Shaping a nanobody against RecX

The target is the regulatory protein RecX from Reinekea, whose family regulates the recombination protein RecA.

Target sequence: MSIWNAALGLLARREYSQHELKSKLSGKFPDSGEEIEQVLARLIDQGLQSDERYVDMWLNSQIEKGRGPVRITYDARQKGIAHLMESAMQAKNIDWFELAAACLQRKFSAVADQKEKARAYRFLSYRGFNPDMIRYAVEQLSTSDSSSFH

Starting nanobody: DVQLVESGGGLVQPGGSLRLSCAYSGSISSIAFIDWYRQAPGKERELVAGILVFGGGDADSTNYADSVKGRFTISRDSAKNTVYLQMNSLKPEDTAVYYCNAVVYRGGRLYDYWGQGTQVTVSS

Modelled complex:
Amino acid sequence: MSIWNAALGLLARREYSQHELKSKLSGKFPDSGEEIEQVLARLIDQGLQSDERYVDMWLNSQIEKGRGPVRITYDARQKGIAHLMESAMQAKNIDWFELAAACLQRKFSAVADQKEKARAYRFLSYRGFNPDMIRYAVEQLSTSDSSSFH
Amino acid sequence: DVQLVESGGGLVQPGGSLRLSCAYSGSISSIAFIDWYRQAPGKERELVAGILVFGGGDADSTNYADSVKGRFTISRDSAKNTVYLQMNSLKPEDTAVYYCNAVVYRGGRLYDYWGQGTQVTVSS
């Protein structure tokens, strides 16, 4: 199996970042680094591989999963697309504070005491929201809850 | 600024174990992740393991390079501001300088701070 045909087989199933594709090809074809670089350059030139298409698909997926910007930007390093994240996030005009609040509402009906507040902070921290976004989300849930007493 | 000090490196026989420590200090509230990298002679520096340290909990979010999964464990002691890398079943291929890296998230970007490294040598 040639390196070219292996790459086409992977790309036929889904988008890959250049970095992820290189990693998979390096695993299949050890000691072929220069040939793999040539194949990757050709794939990019022909538009068969695009980090920009990968970023758009991947970022949408992360937002749908309710992931915060710290987690997303960190994980983007391992995909080789960290350098594209600022522009991609700006283009989508993402309101991370509202996303954190929506995420919290789906998991918690209320944050009534310090124990639940601590659980909410851990939940959103794990998902990669920063402390300011978490405070906002907890405040929004508490405010919404108070209005339901009428 | 963030300062990092690695320790725990040394010479060990194949199949042996070592525990590396990374003590972090300075502006530590801004650190999002602590990662271990390694660099063998003539090779590029590579990610070994990472752990989420920011946030208010003990919830661990860890990741590992495929070459070390099942053999290495990253963990933290937030009271001591220290991250550990437990390295079991060591192989000659694990011989490298191991670097601790602090990753700060600020303004939509990641910023890196590095320790000076600690040598790990796996040899009979």
């Amino acid at each position: 199996m040639s390196i070219w045909n292996a790459a086409l087989g992977l790309l036929a199933r889904r988008e890959y970042s250049q970095h992820e594709l290189k990693s998979k090809l390096s695993g299949k074809f050890p000691d072929s680094g220069e040939e793999i670089e040539q194949v990757l350059a050709r794939l990019i030139d022909q538009g068969l591989q695009s980090d920009e298409r990968y970023v758009d698909m991947w970022l949408n997926s992360q937002i749908e999963k309710g992931r915060g910007p710290v987690r997303i930007t960190y994980d983007a390093r391992q995909k080789g697309i960290a350098h594209l994240m600022e522009s991609a996030m700006q283009a989508k005009n993402i309101d991370w504070f509202e996303l954190a609040a929506a995420c919290l509402q789906r998991k918690f009906s209320a944050v009534a005491d310090q124990k639940e507040k601590a659980r909410a902070y851990r939940f959103l921290s794990y998902r990669g929201f920063n402390p300011d976004m978490i405070r906002y989300a907890v405040e929004q849930l508490s405010t919404s809850d108070s209005s339901s007493f009428h | 600024d963030v300062q990092l000090v690695e320790s725990g490196g040394g010479l060990v026989q194949p199949g042996g174990s070592l525990r590396l420590s990374c003590a972090y200090s300075g502006s530590i509230s801004s650190i999002a992740f602590i990662d271990w990298y390694r660099q063998a002679p003539g090779k590029e520096r590579e990610l070994v393991a990472g752990i989420l340290v920011f946030g208010g909990g003990d919830a661990d979010s860890t990741n590992y390079a495929d070459s070390v999964k099942g053999r290495f464990t990253i963990s933290r002691d937030s009271a001591k501001n220290t991250v550990y890398l437990q390295m079991n079943s060591l192989k000659p291929e694990d011989t490298a300088v191991y670097y601790c890296n602090a990753v700060v998230y600020r303004g939509g970007r990641l910023y890196d701070y590095w320790g000076q490294g600690t040598q790990v040598t796996v040899s009979s």

The site is mostly helical. It includes target Pro69, Val70, Thr73 and Tyr74, the charged Arg71, Arg77 and Glu86, and a stretch around Tyr126. Numbering runs sequentially along each chain, without an antibody scheme. All structures and effects on binding are computed, and none is measured. Each candidate carries replacements in the nanobody and is compared with the parent, the best design so far.

Problem: Are aspartate 58 to tryptophan and valine 103 to serine, together, likely to harm binding?

Solution: Yes, they are predicted to be harmful. In CDR2, Trp58 rests against target Arg122, which the aspartate only grazed. In CDR3, Ser103 hydrogen-bonds to target Arg77 where valine made a nonpolar contact, and nanobody Asp35 gains a salt bridge to that arginine. These gains do not explain the decline, and neither replacement can be blamed alone. The parent stays.

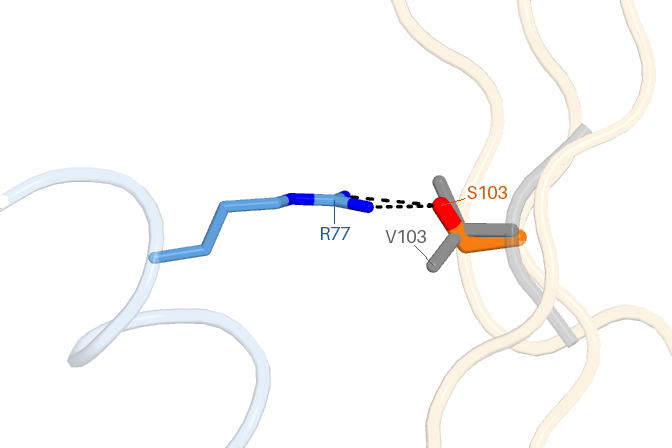
Valine 103 to serine beside Arg77, with the old side chain gray, the new one orange and target residues blue. These views use one predicted model apiece and draw its polar contacts as dashes; the text goes by what most predictions agree on, which may be fewer bonds.

Problem: Judge the phenylalanine 33 to glutamine variant: does predicted binding drop?

Solution: Yes, it drops sharply, and the candidate is discarded. Phe33 in CDR1 lies against target Arg71 and Tyr74, whereas the glutamine variant cannot be placed reliably. A flexible, polar side chain probably makes a poor substitute for a broad hydrophobic ring.

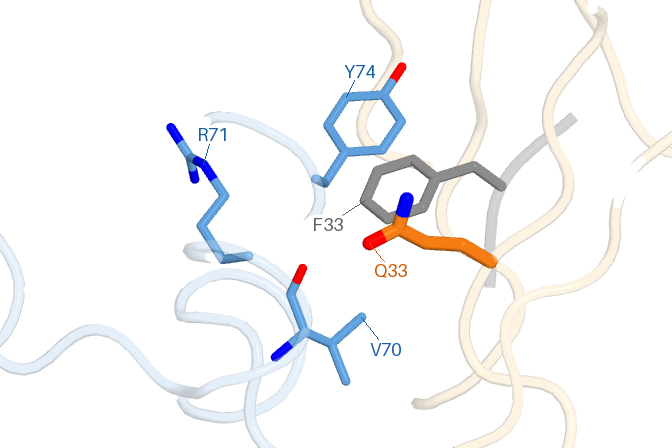
Phenylalanine 33 to glutamine, with target Val70, Arg71 and Tyr74.

Problem: Is the variant with phenylalanine 33 to proline and tyrosine 105 to serine predicted to bind more strongly?

Solution: No, it appears to bind far more weakly, with no dependable placement. It gives up both the ring at 33 and the CDR3 ring covering target Pro69, Val70 and Thr73. Either loss could be responsible, and the parent keeps both rings.

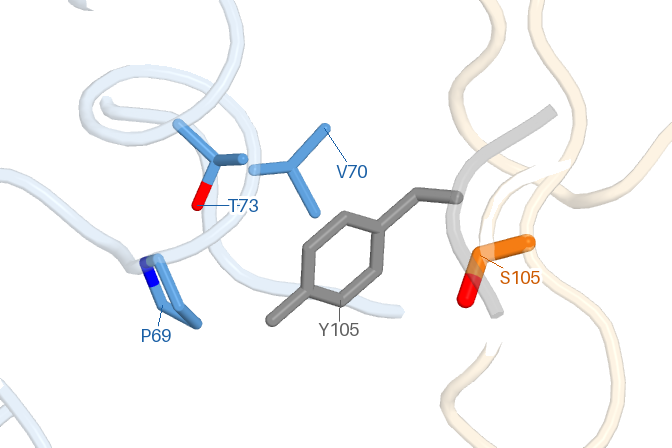
Tyrosine 105 to serine, laid onto the parent's pose, with target Pro69, Val70 and Thr73.

Problem: How would you describe the impact of glycine 108 to glutamate on predicted binding?

Solution: Strongly negative, most likely, so glycine stays. This CDR3 residue only brushes target Thr73, yet the variant has no trustworthy arrangement on the target. Contacts explain little here; the loop may need glycine's small size or backbone freedom.

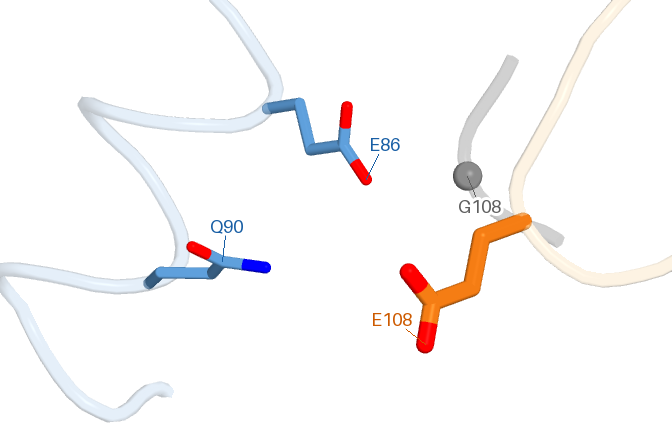
Glycine 108 to glutamate, laid onto the parent's pose, with target Glu86 and Gln90.

Problem: Does phenylalanine 33 to isoleucine reduce the nanobody's modelled hold on the target?

Solution: Yes, the hold is reduced, and the parent stands. Isoleucine keeps target Tyr74 but touches Val70 in place of Arg71, and framework Ser61 loses its hydrogen bond to Arg71. New links from nanobody Asp35 and Asn101 to target Arg77 do not compensate. Hydrophobicity without the ring seems insufficient.

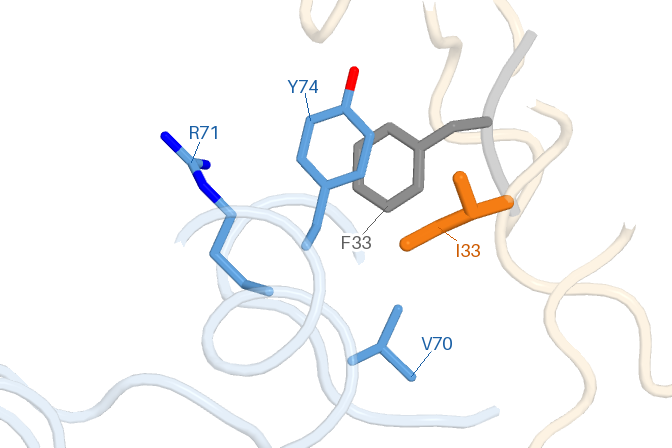
Phenylalanine 33 to isoleucine, with target Val70, Arg71 and Tyr74.

Problem: Is it true that leucine 110 to tyrosine would leave binding unaffected?

Solution: No, predicted binding falls steeply, so leucine remains. Leu110 in CDR3 nestles against target Thr73 and Arg77, while the tyrosine variant finds no convincing fit. Its polar hydroxyl or added length may be hard to accommodate.

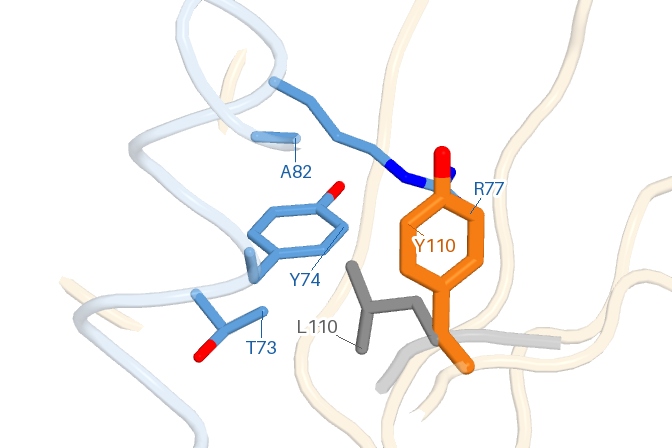
Leucine 110 to tyrosine, laid onto the parent's pose, with target Thr73, Tyr74, Arg77 and Ala82.

Problem: Is leucine 110 to lysine likely to be harmful to binding?

Solution: Yes, it is predicted to be very harmful and is set aside. The variant's position on the target is uncertain. Lysine would bring a positive charge to a nonpolar contact beside target Arg77, which plausibly repels it.

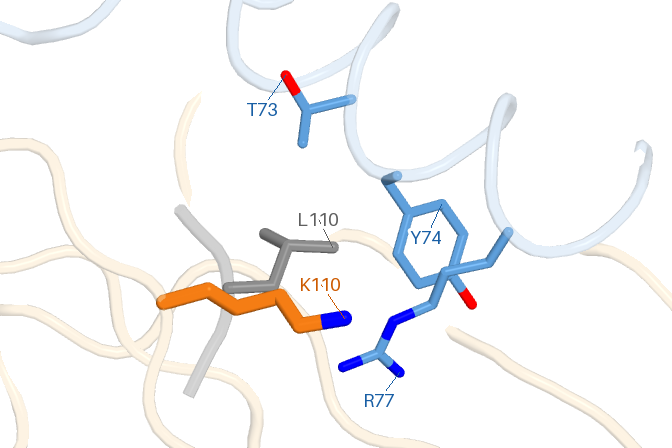
Leucine 110 to lysine, laid onto the parent's pose, with target Thr73, Tyr74 and Arg77.

Problem: Judge the leucine 110 to phenylalanine variant: does predicted binding drop?

Solution: No, it climbs, and this becomes the parent. Phe110 leaves target Arg77 and covers Pro69, Val70 and Thr73, while its backbone hydrogen-bonds to Glu86. In CDR1, Ala32 reaches target Val70, Phe33 meets Arg77, and Asp35 trades its Tyr74 contacts for a salt bridge with Arg77. A ring without tyrosine's hydroxyl seems to suit this largely nonpolar patch.

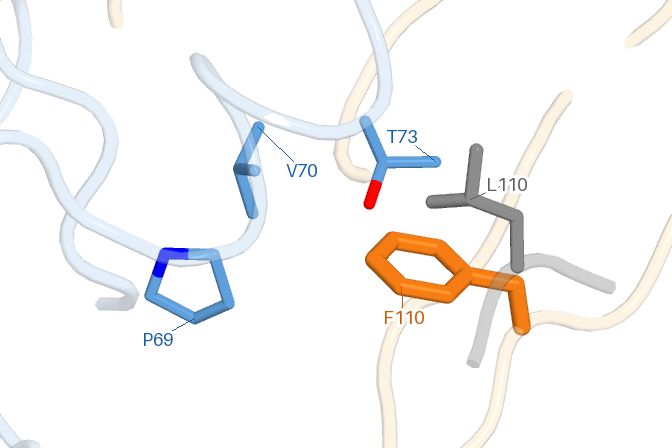
Leucine 110 to phenylalanine, with the old binder laid onto the new pose, beside target Pro69, Val70 and Thr73.

Problem: Is the alanine 32 to serine variant predicted to bind more strongly?

Solution: Yes, it appears to, and serine is carried forward. Both small CDR1 side chains touch target Val70, and no new hydrogen bond to the target appears, so the contacts leave the gain unexplained.

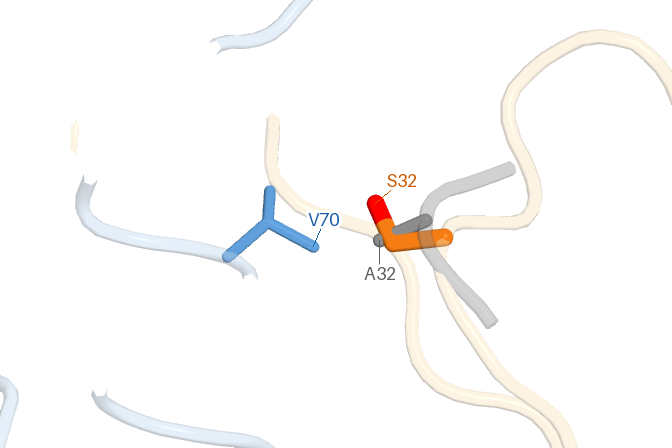
Alanine 32 to serine beside target Val70.

Problem: How would you describe the impact of leucine 52 to isoleucine on predicted binding?

Solution: Strongly negative, most likely, and leucine is kept. Both CDR2 residues touch target Tyr74. However, nanobody Leu47, Tyr105 and Phe110 lose target Gln78, Asn130 and Pro69, respectively, while Phe54 gains Tyr121 and Asp60 hydrogen-bonds to Tyr126. Leucine's exact shape may help seat the whole nanobody.

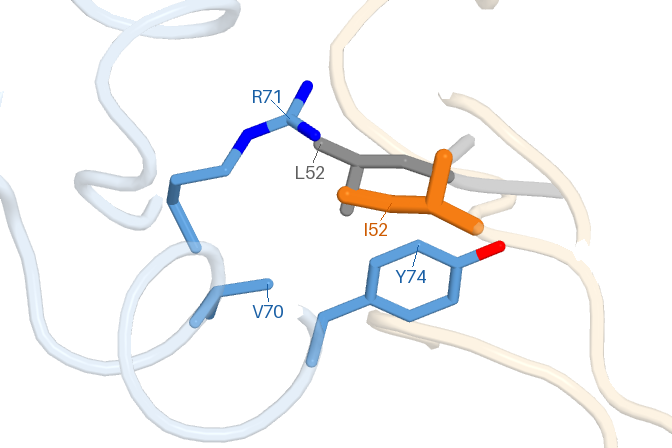
Leucine 52 to isoleucine, with target Val70, Arg71 and Tyr74.

Problem: Do phenylalanine 54 to threonine and glycine 55 to alanine reduce the modelled hold on the target?

Solution: No, the hold becomes firmer, and both enter the parent. In CDR2, Thr54 keeps phenylalanine's contact with target Ser125 and adds Tyr126. Where glycine hardly reached Ser125, Ala55 makes a backbone hydrogen bond to it and leans on Tyr121 and Arg122. Nanobody Leu52 gains target Arg71, though Leu47 loses Gln78. The compact pair may let the loop settle closer, but the credit cannot be divided.

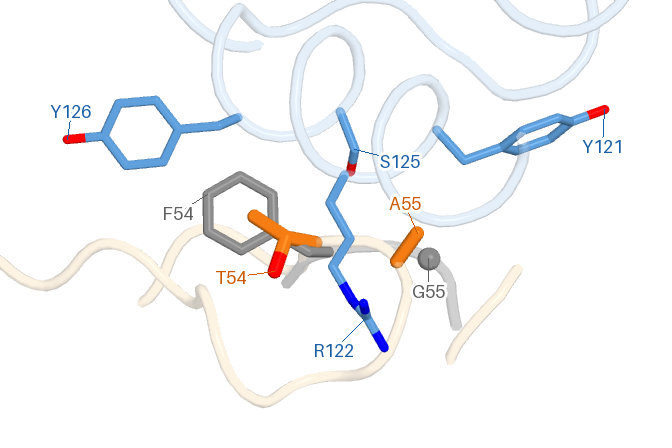
Phenylalanine 54 to threonine and glycine 55 to alanine, with target Tyr121, Arg122, Ser125 and Tyr126.

Problem: Is it true that leucine 52 to histidine with glycine 108 to glutamine would leave binding unaffected?

Solution: No, predicted binding drops greatly, with no reliable placement, and the parent stays. Histidine puts a polar ring where leucine meets target Arg71 and Tyr74. Glutamine adds bulk where glycine skims target Glu86 and Gln90. Both positions have already resisted change, so either may be at fault.

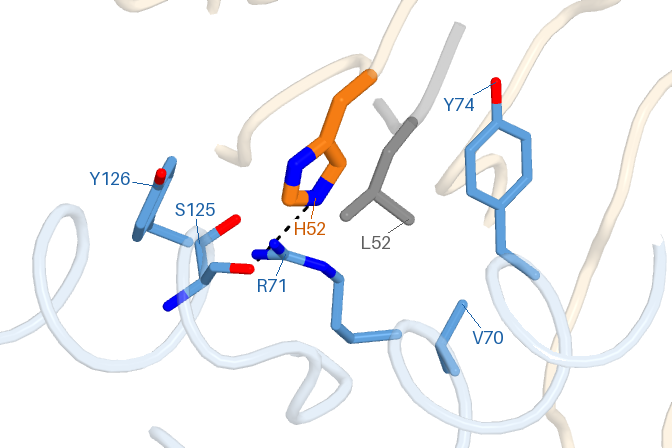
Leucine 52 to histidine, with target Val70, Arg71, Tyr74, Ser125 and Tyr126.

Problem: Is phenylalanine 110 to leucine likely to be harmful to binding?

Solution: Yes, the predicted harm is large, so phenylalanine stays. The nanobody shifts as leucine returns to target Thr73 and Arg77, giving up Pro69 and the backbone bond to Glu86. Nanobody Ser32 loses target Val70, Phe33 and Asp35 lose their snug contact with Arg77, and Asp35 returns to Tyr74. This near reversal suggests that Phe110 also positions CDR1.

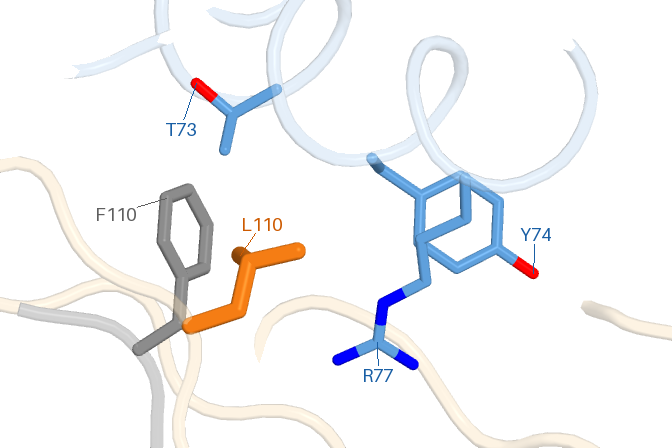
Phenylalanine 110 to leucine, with the old binder laid onto the new pose, beside target Thr73, Tyr74 and Arg77.

Problem: Judge the variant with phenylalanine 33 to histidine and tyrosine 105 to tryptophan: does predicted binding drop?

Solution: Yes, it drops sharply, and neither is retained. His33 keeps target Thr73 and Tyr74 but loses Arg77. Trp105 keeps Pro69 and Val70 but exchanges Asn130 and Met133 for Met89. New links from nanobody Tyr37 and Asp112 to target Arg77 do not rescue it. Ring identity seems to matter at one or both positions.

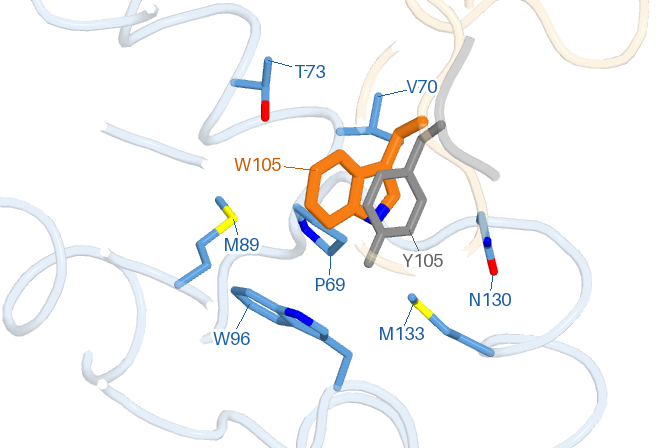
Tyrosine 105 to tryptophan, with target Pro69, Val70, Thr73, Met89, Trp96, Asn130 and Met133.

Problem: Is the phenylalanine 110 to tryptophan variant predicted to bind more strongly?

Solution: No, it appears to bind far more weakly, and the parent stands. Tryptophan keeps target Pro69 and Thr73 and also presses on Val70 and Glu86. However, the backbone bond to Glu86 disappears, and nanobody Arg109 no longer lies closely against that glutamate. The larger ring probably crowds this corner.

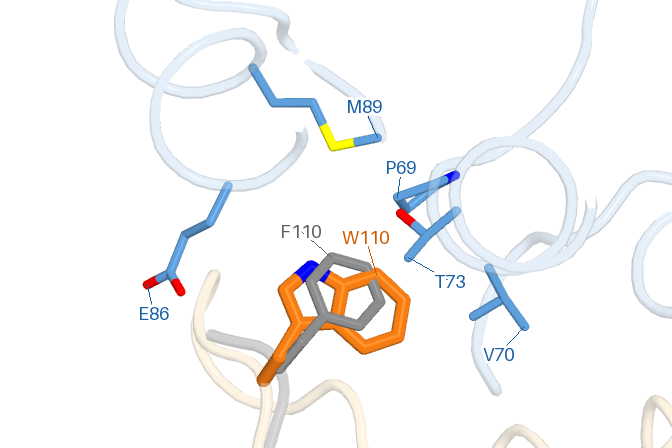
Phenylalanine 110 to tryptophan, with target Pro69, Val70, Thr73, Glu86 and Met89.

The best design carries alanine 32 to serine, phenylalanine 54 to threonine, glycine 55 to alanine and leucine 110 to phenylalanine. It is predicted to bind far better than the start, with a confidently modelled interface.

Final nanobody: DVQLVESGGGLVQPGGSLRLSCAYSGSISSISFIDWYRQAPGKERELVAGILVTAGGDADSTNYADSVKGRFTISRDSAKNTVYLQMNSLKPEDTAVYYCNAVVYRGGRFYDYWGQGTQVTVSS

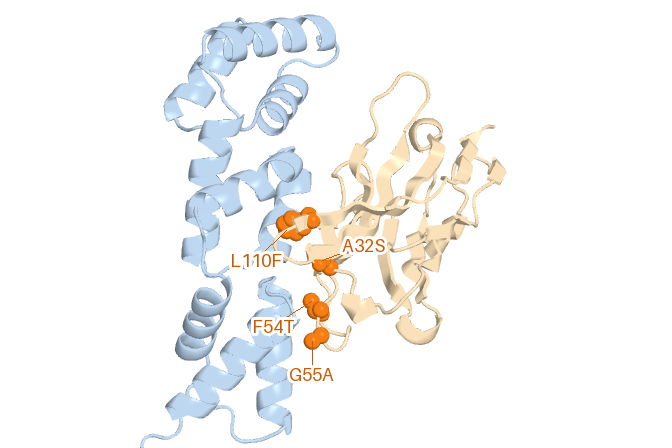
The final complex, target pale blue and nanobody pale orange, with side chains that differ from the start as orange spheres.

The predictions favor three aromatic anchors in the nanobody: Phe33 against target Thr73, Tyr74 and Arg77; Tyr105 over Pro69, Val70, Asn130 and Met133; and Phe110 on Pro69 and Thr73. They also favor a small serine at 32, leucine at 52, the compact Thr54 and Ala55 pair near target Ser125, and glycine at 108. Around these, nanobody Asp35 and Arg109 form salt bridges with target Arg77 and Glu86, while framework Ser61, Asn63 and Tyr64 supply hydrogen bonds, though none of these residues is varied.

The predictions argue against polar or nonaromatic residues at 33, a side chain at 108, a different shape at 52, and anything smaller, larger or more polar than phenylalanine at 110. Close fit appears to matter more to this target than added bulk.